Biochemist: A glutamine on a helix of the target, a DUF721 domain-containing protein, sits where all three binding loops of this nanobody meet.

The target is: MSLQKLSNLLPENITELRTNAQIEGAQVCQLWNDYAKQFFLKTISEGHEAINFRDGVLTILISEAAFADEINNQKHKIMASVNHALGKNMVVSVRFRS

The starting nanobody is: QVQLQESGGGLVQAGGSLRVSCAASGRIFKLHIMAWFRQAPGKEREFLAAMNVVGSAYYGDSVRGRFTISRDYAKNSVDLQLDGLRPEDTAVYYCAAARQLVDNPLPSDVDYWGQGTQVTVSS

Structure prediction before any mutation:
Amino acid sequence: MSLQKLSNLLPENITELRTNAQIEGAQVCQLWNDYAKQFFLKTISEGHEAINFRDGVLTILISEAAFADEINNQKHKIMASVNHALGKNMVVSVRFRS
Amino acid sequence: QVQLQESGGGLVQAGGSLRVSCAASGRIFKLHIMAWFRQAPGKEREFLAAMNVVGSAYYGDSVRGRFTISRDYAKNSVDLQLDGLRPEDTAVYYCAAARQLVDNPLPSDVDYWGQGTQVTVSS
Repeated sequence: MSLQKLSNLLPENITELRTNAQIEGAQVCQLWNDYAKQFFLKTISEGHEAINFRDGVLTILISEAAFADEINNQKHKIMASVNHALGKNMVVSVRFRS
Repeated sequence: QVQLQESGGGLVQAGGSLRVSCAASGRIFKLHIMAWFRQAPGKEREFLAAMNVVGSAYYGDSVRGRFTISRDYAKNSVDLQLDGLRPEDTAVYYCAAARQLVDNPLPSDVDYWGQGTQVTVSS
């Protein structure tokens, strides 16, 4: 039984580059979600989620518009924690969606 | 590998000082609120102090002003300086780690525990 799949027919460097970029974006979002828990009680921790990272911009989905003010007050500390864990200044800004 | 290991406990006279330390794995230290609890015989574990990854400190009411929590980022350790010790401070002191900020945390809010270090304060 061959363990190779249709993925062996794709250009490896292009496919691998896209996969690595998607993995890095997911890691950035997970780091935000993990660090944010240290700054907010459960209501806000569970009421927001980092859902996308692209071109230095982290997109935060919020369940209530009022949470944006609380998150804005702490966002630079959370961004600094994420960037420190990544070893480079990847997150430049945060934007909110509802 | 050992995740949390306390040290620095011992016997001290009333009015004295002691520093307890907790060595944490790098992953736990970098991703968690680090905290100290204590347990006197026959009592529940009691929250003392916590510090998040950026150095914001939180103290229980019973020890405010007498105990000081700090992080040593080079050693991946969290320390608790115990000043003005009284016989009532005699307890096992536990290092703890948690991922979620909780007001007045209970033992059930902790993700990782150390083994504890005995502090005995003689009169």

Structural biologist: That is Q38, numbering each chain sequentially. Binder L31 in CDR1 and V53 in CDR2 hydrogen-bond to it through their backbones, while Q100 and L101 in CDR3 lie along target K37 to K42. Every structure and effect here comes from computer prediction, with nothing measured at the bench. Each mutant builds on the reference, the best design so far, and is compared with it.

Biochemist: Is the I33->R + V54->G mutant predicted to bind more strongly?

Structural biologist: No, it appears to bind far more weakly. In the reference, I33 rests against target Q38 and V54 against F39. The mutant has no reliable pose, so I cannot separate the added charge from the lost packing.

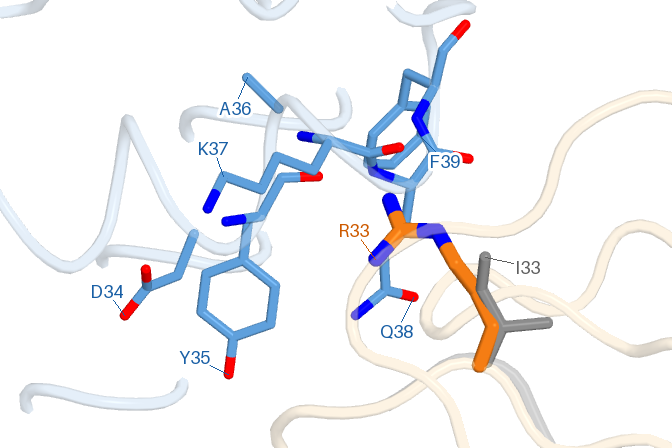
I33->R, overlaid on the earlier pose near target Y35, Q38 and F39, with the old side chain gray, the new orange and target residues blue. Each close-up shows one of several predicted models, with close polar atoms joined by dashes; the text follows the consensus of the predictions, so the two can differ.

Biochemist: Does L101->V favour binding or disfavour it?

Structural biologist: The prediction disfavours it. Valine keeps the backbone hydrogen bond to target K37 and the packing against Q38, F40 and L41, but loses F39, probably because it is shorter.

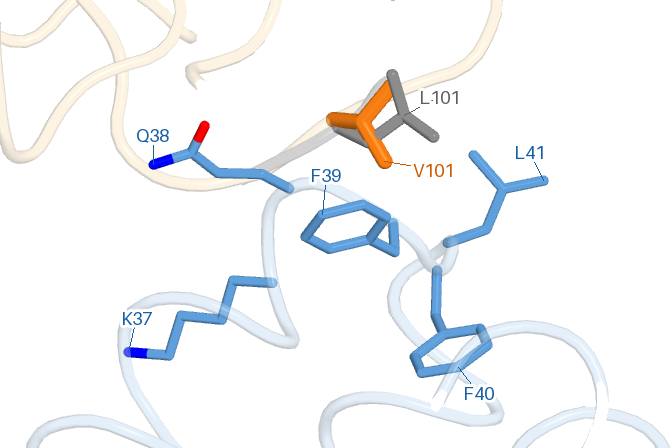
L101->V beside target K37 to L41.

Biochemist: Is the nanobody a worse binder after Q100->D?

Structural biologist: Yes, it is predicted to be far worse. Glutamine hydrogen-bonds to target S45 and the backbone of K37 and F40, whereas the mutant cannot be placed with confidence. Aspartate may lack both the reach and the hydrogen-bond donor required.

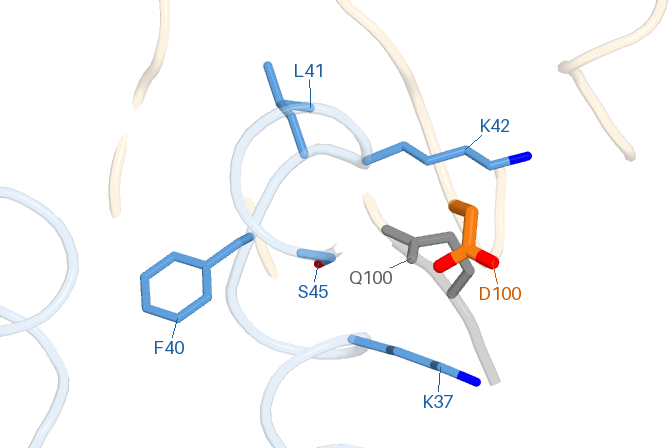
Q100->D near target K37, F40 and S45.

Biochemist: What would you expect from N52->Q + V54->Q?

Structural biologist: Much weaker binding, most likely. N52 only grazes target Q38 and F39, and V54 leans on F39. Longer side chains might crowd that spot, but there is no trustworthy pose to implicate either substitution.

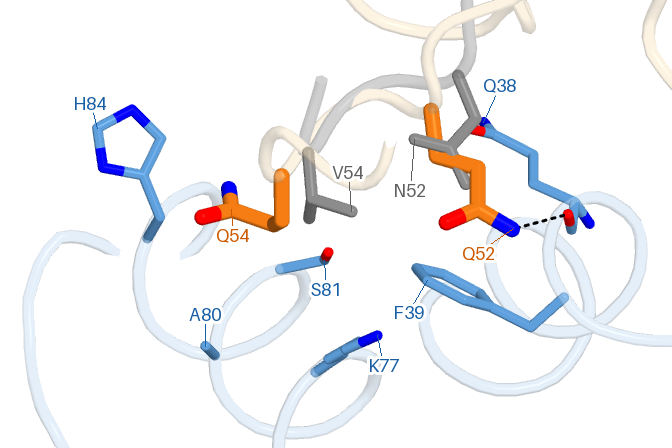
N52->Q + V54->Q near target Q38, F39 and K77.

Biochemist: Is H32->R predicted to strengthen binding?

Structural biologist: No, it appears to weaken it greatly, leaving the pose uncertain. Histidine merely brushes target Q38, so the contacts do not explain a loss this large.

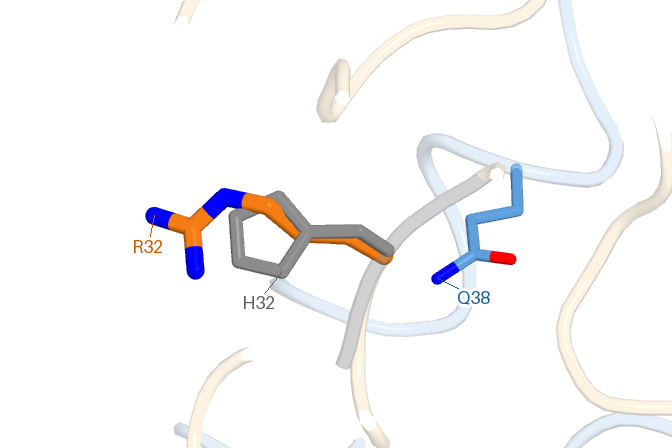
H32->R, overlaid on the earlier pose beside target Q38.

Biochemist: Does Q100->E help binding or hinder it?

Structural biologist: It is predicted to hinder it severely, and no convincing complex emerges. Glutamate matches glutamine's length, which suggests that the neutral amide matters, donating hydrogen bonds to the target backbone.

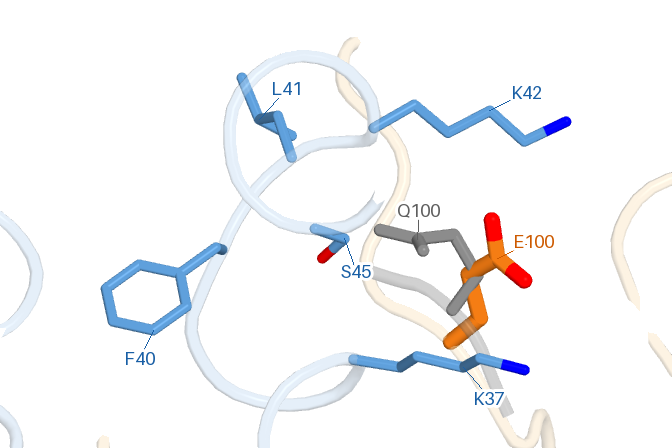
Q100->E near target K37, F40 and S45.

Biochemist: Is the L101->F mutant a worse binder than the reference?

Structural biologist: Yes, its computed binding is worse. Like valine, phenylalanine loses target F39 while keeping the other contacts. With both smaller and larger side chains falling short, leucine's shape seems to count.

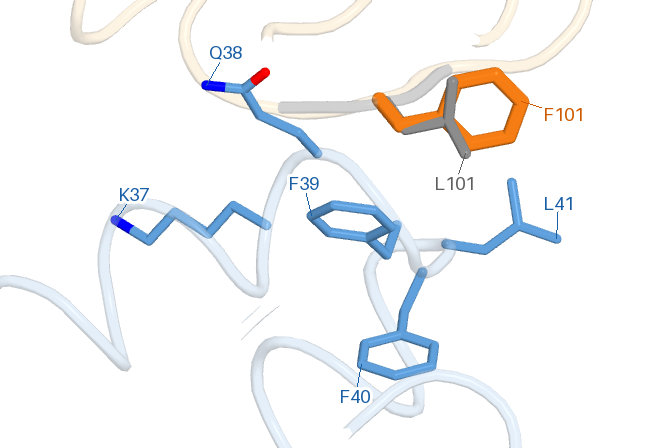
L101->F beside target K37 to L41.

Biochemist: What should happen with N52->M + L101->S?

Structural biologist: Expect far weaker binding. Serine is too small and polar to replace leucine's packing along target Q38 to L41, a plausible cause. But the pose is unresolved, and methionine may contribute.

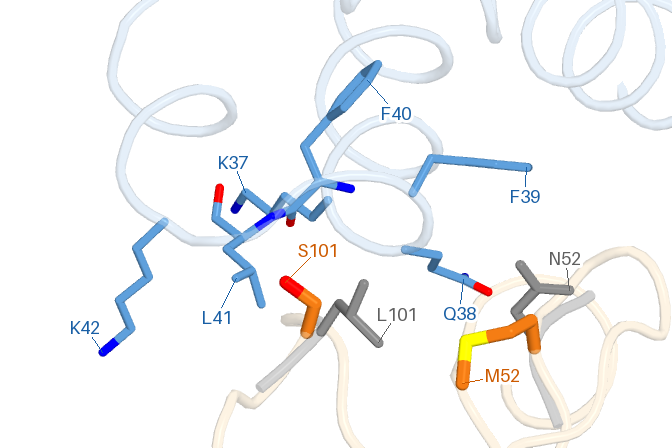
N52->M + L101->S, overlaid on the earlier pose by target K37 to K42.

Biochemist: Is the Q100->L mutant predicted to bind more tightly?

Structural biologist: No, it looks far weaker, with no dependable pose. Leucine's side chain cannot make glutamine's hydrogen bonds, so negative charge is probably not the whole problem at this position.

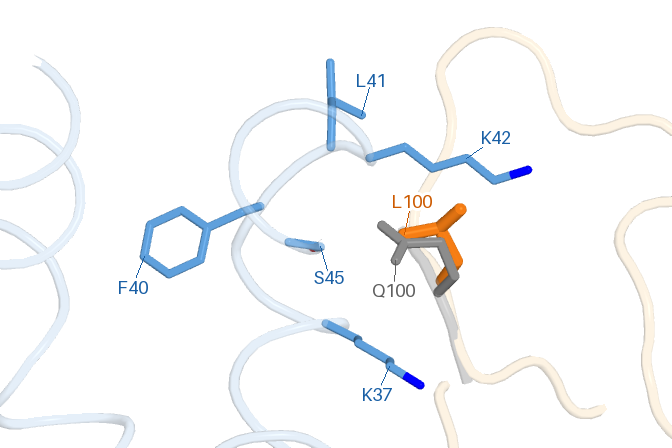
Q100->L, overlaid on the earlier pose near target K37, F40 and S45.

Biochemist: Is K30->L favourable or unfavourable?

Structural biologist: Favourable, as modelled, and it becomes the reference. The backbone hydrogen bond to target Y35 stays, and binder R99 gains a salt bridge to target D34. Leucine may suit the nonpolar surface around Y35 and A85 better than lysine does.

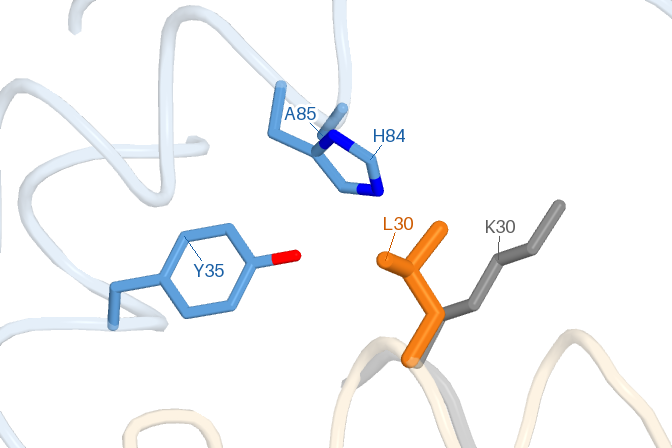
K30->L near target Y35, H84 and A85.

Biochemist: Does L31->I leave the nanobody worse than this new reference?

Structural biologist: Yes, predicted binding is worse. The backbone bond to target Q38 survives, but leucine's packing against Y35 goes. Branching next to the backbone may fit poorly here.

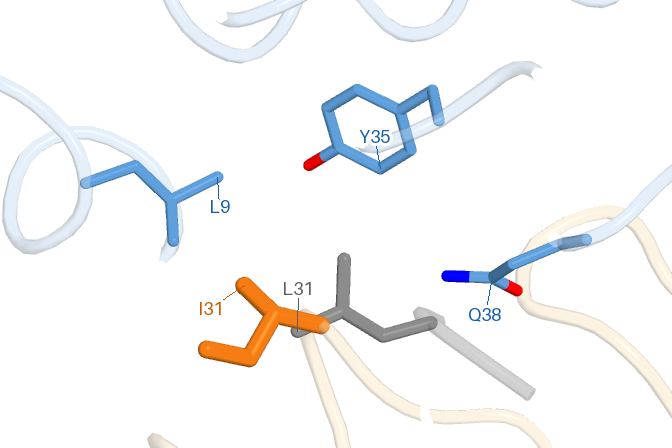
L31->I near target L9, Y35 and Q38.

Biochemist: What would you expect of N104->D?

Structural biologist: Stronger binding, probably, so it is carried forward. Neither residue at this CDR3 position makes lasting contact with the target, leaving no direct explanation. Elsewhere, binder R27 gains a hydrogen bond to the target's P11 backbone and binder V53 meets target F39, while the R99 salt bridge disappears.

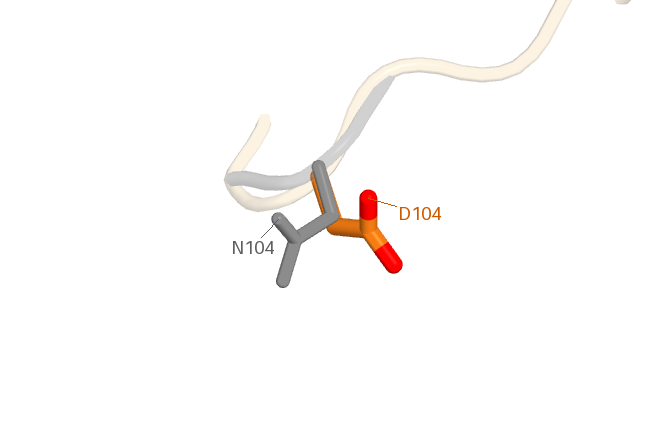
N104->D, with the old binder overlaid on the new pose and no target residue close enough to draw.

Biochemist: Is V53->S + S56->D predicted to bind more strongly?

Structural biologist: Yes, it appears to, and both join the reference. Serine gives up valine's packing on target Q38 and F39, keeps the Y35 contact and backbone bond, and adds hydrogen bonds to Q38 and S81. Position 56, previously unengaged, forms a salt bridge with target K77, and binder N52 and L101 settle against F39. The new polar pairings probably help, though neither substitution is isolated.

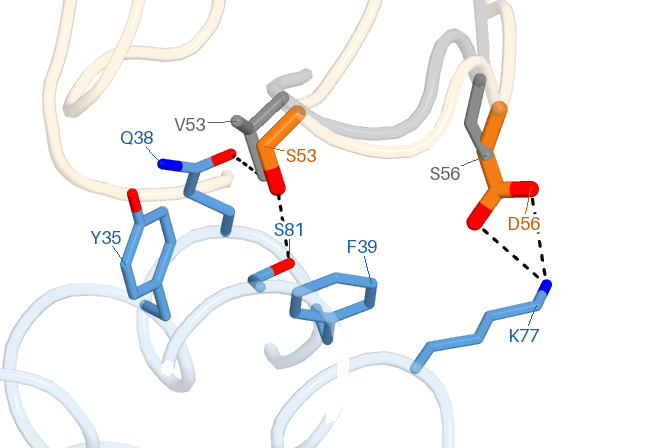
V53->S + S56->D near target Q38, K77 and S81.

Biochemist: Does L31->V work for binding or against it?

Structural biologist: Strongly against, in the prediction. Valine retains the backbone bond to target Q38 but loses leucine's packing against I14 and Y35. Binder R27, L30 and N52 also lose contacts. As with isoleucine, the early branch may fit badly, and valine is shorter too.

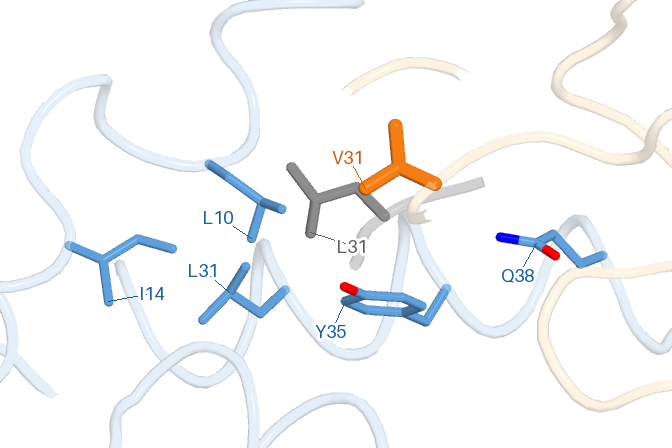
Binder L31->V near target I14, Y35 and Q38.

Biochemist: Is binding worse after R27->Q?

Structural biologist: No, it is predicted to be about the same, and the reference keeps arginine. Arginine hydrogen-bonds to the target backbone at P11 and E12. Glutamine does so at E12 and I14 and rests against N13 and I14, apparently an even trade.

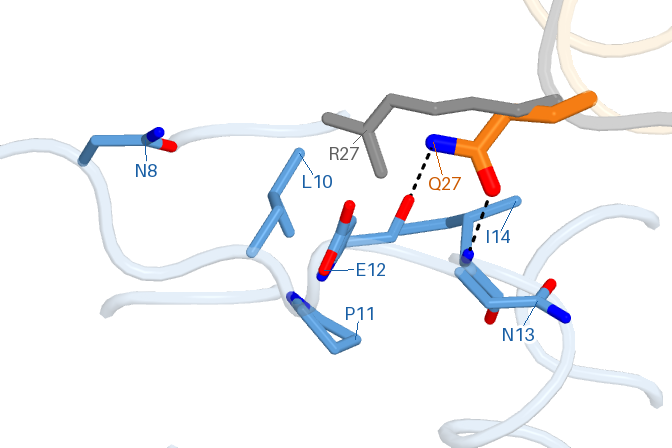
R27->Q beside target P11 to I14.

Biochemist: What is your expectation for N52->R + D56->E?

Structural biologist: Much weaker binding is likely. Glutamate preserves the salt bridge to target K77, and arginine keeps F39 while adding contacts with Q38. However, binder S53 loses target S81, V54 loses F39 and L30 loses A85. The longer side chains may disturb the fit more than new contacts with target N8 and H84 can repay.

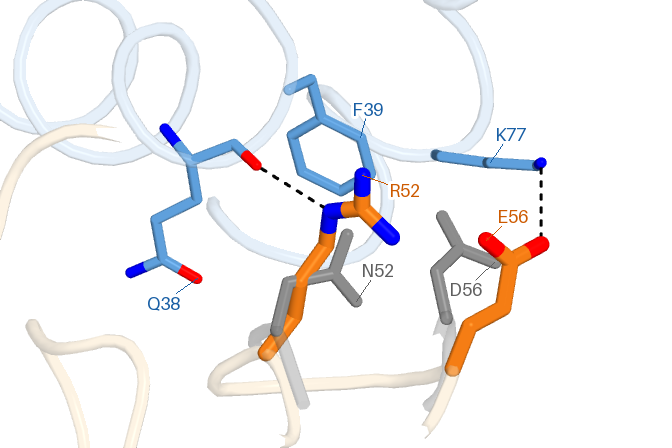
N52->R + D56->E near target Q38, F39 and K77.

Biochemist: Is I33->L + L101->N predicted to improve binding?

Structural biologist: No, binding appears far weaker, and the pose shifts. Position 33 loses target Q38. Asparagine's backbone bonds to target Q38 instead of K37, and of leucine's packing partners only F39 remains. Binder L31 loses its bond to Q38 too, and fresh contacts with target D34 and A80 seem not to compensate. Either substitution could be responsible.

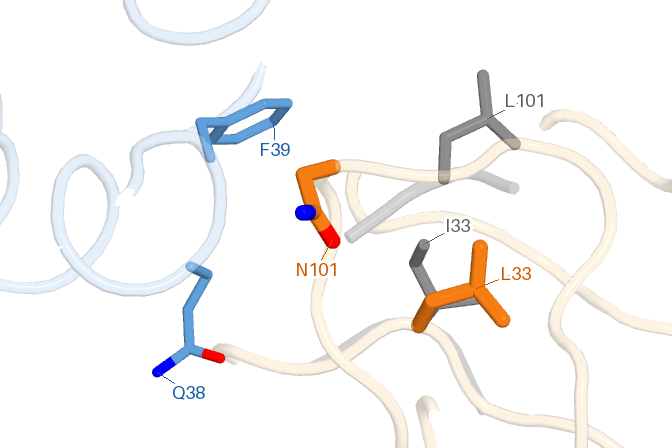
I33->L + L101->N near target Q38 and F39, with the old binder overlaid on the new pose.

Biochemist: Does L101->D favour or disfavour binding?

Structural biologist: It heavily disfavours predicted binding, and the nanobody has no clear placement. Putting a charge where leucine meets target F39, F40 and L41 is probably costly.

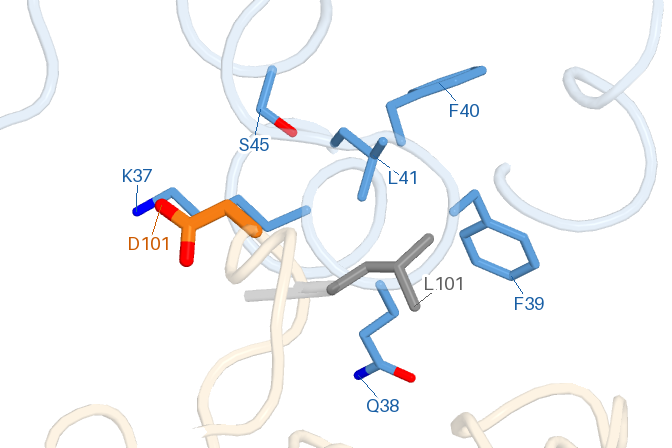
L101->D, overlaid on the earlier pose by target K37 to L41.

Biochemist: Which design comes out best overall?

Structural biologist: The one carrying K30->L + V53->S + S56->D + N104->D. It is predicted to bind far better than the start, with a confidently modelled interface.

Its sequence is: QVQLQESGGGLVQAGGSLRVSCAASGRIFLLHIMAWFRQAPGKEREFLAAMNSVGDAYYGDSVRGRFTISRDYAKNSVDLQLDGLRPEDTAVYYCAAARQLVDDPLPSDVDYWGQGTQVTVSS

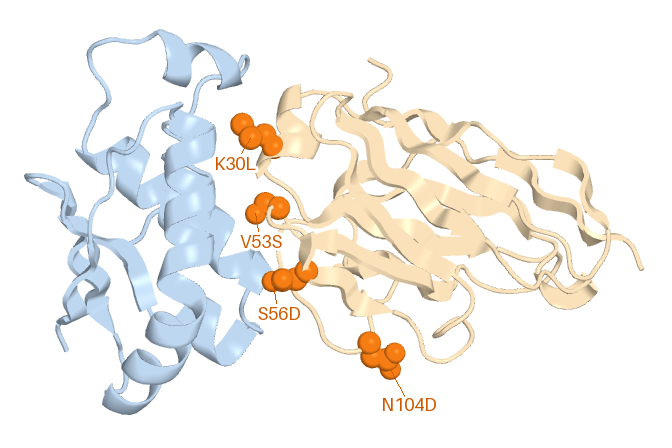
The final complex, with the target pale blue, the binder pale orange and side chains that differ from the start as orange spheres.

Biochemist: So what does this target want from a binder?

Structural biologist: In CDR3, the predictions favour glutamine at 100, to hydrogen-bond with the target's backbone and S45, and leucine at 101, to fit along Q38 to L41. In CDR1, they favour leucines at 30 and 31 against target I14, Y35 and A85, while 27 accepts arginine or glutamine. In CDR2, they favour serine at 53 together with aspartate at 56, facing target Q38, S81 and K77. Aspartate at 104 also helps, seemingly indirectly.

They argue against acids or leucine at 100, reshaped or polar side chains at 101, isoleucine or valine at 31, and arginine at 32. Binder I33, N52 and V54, which surround target Q38 and F39, seem best kept, although that evidence comes only from paired substitutions.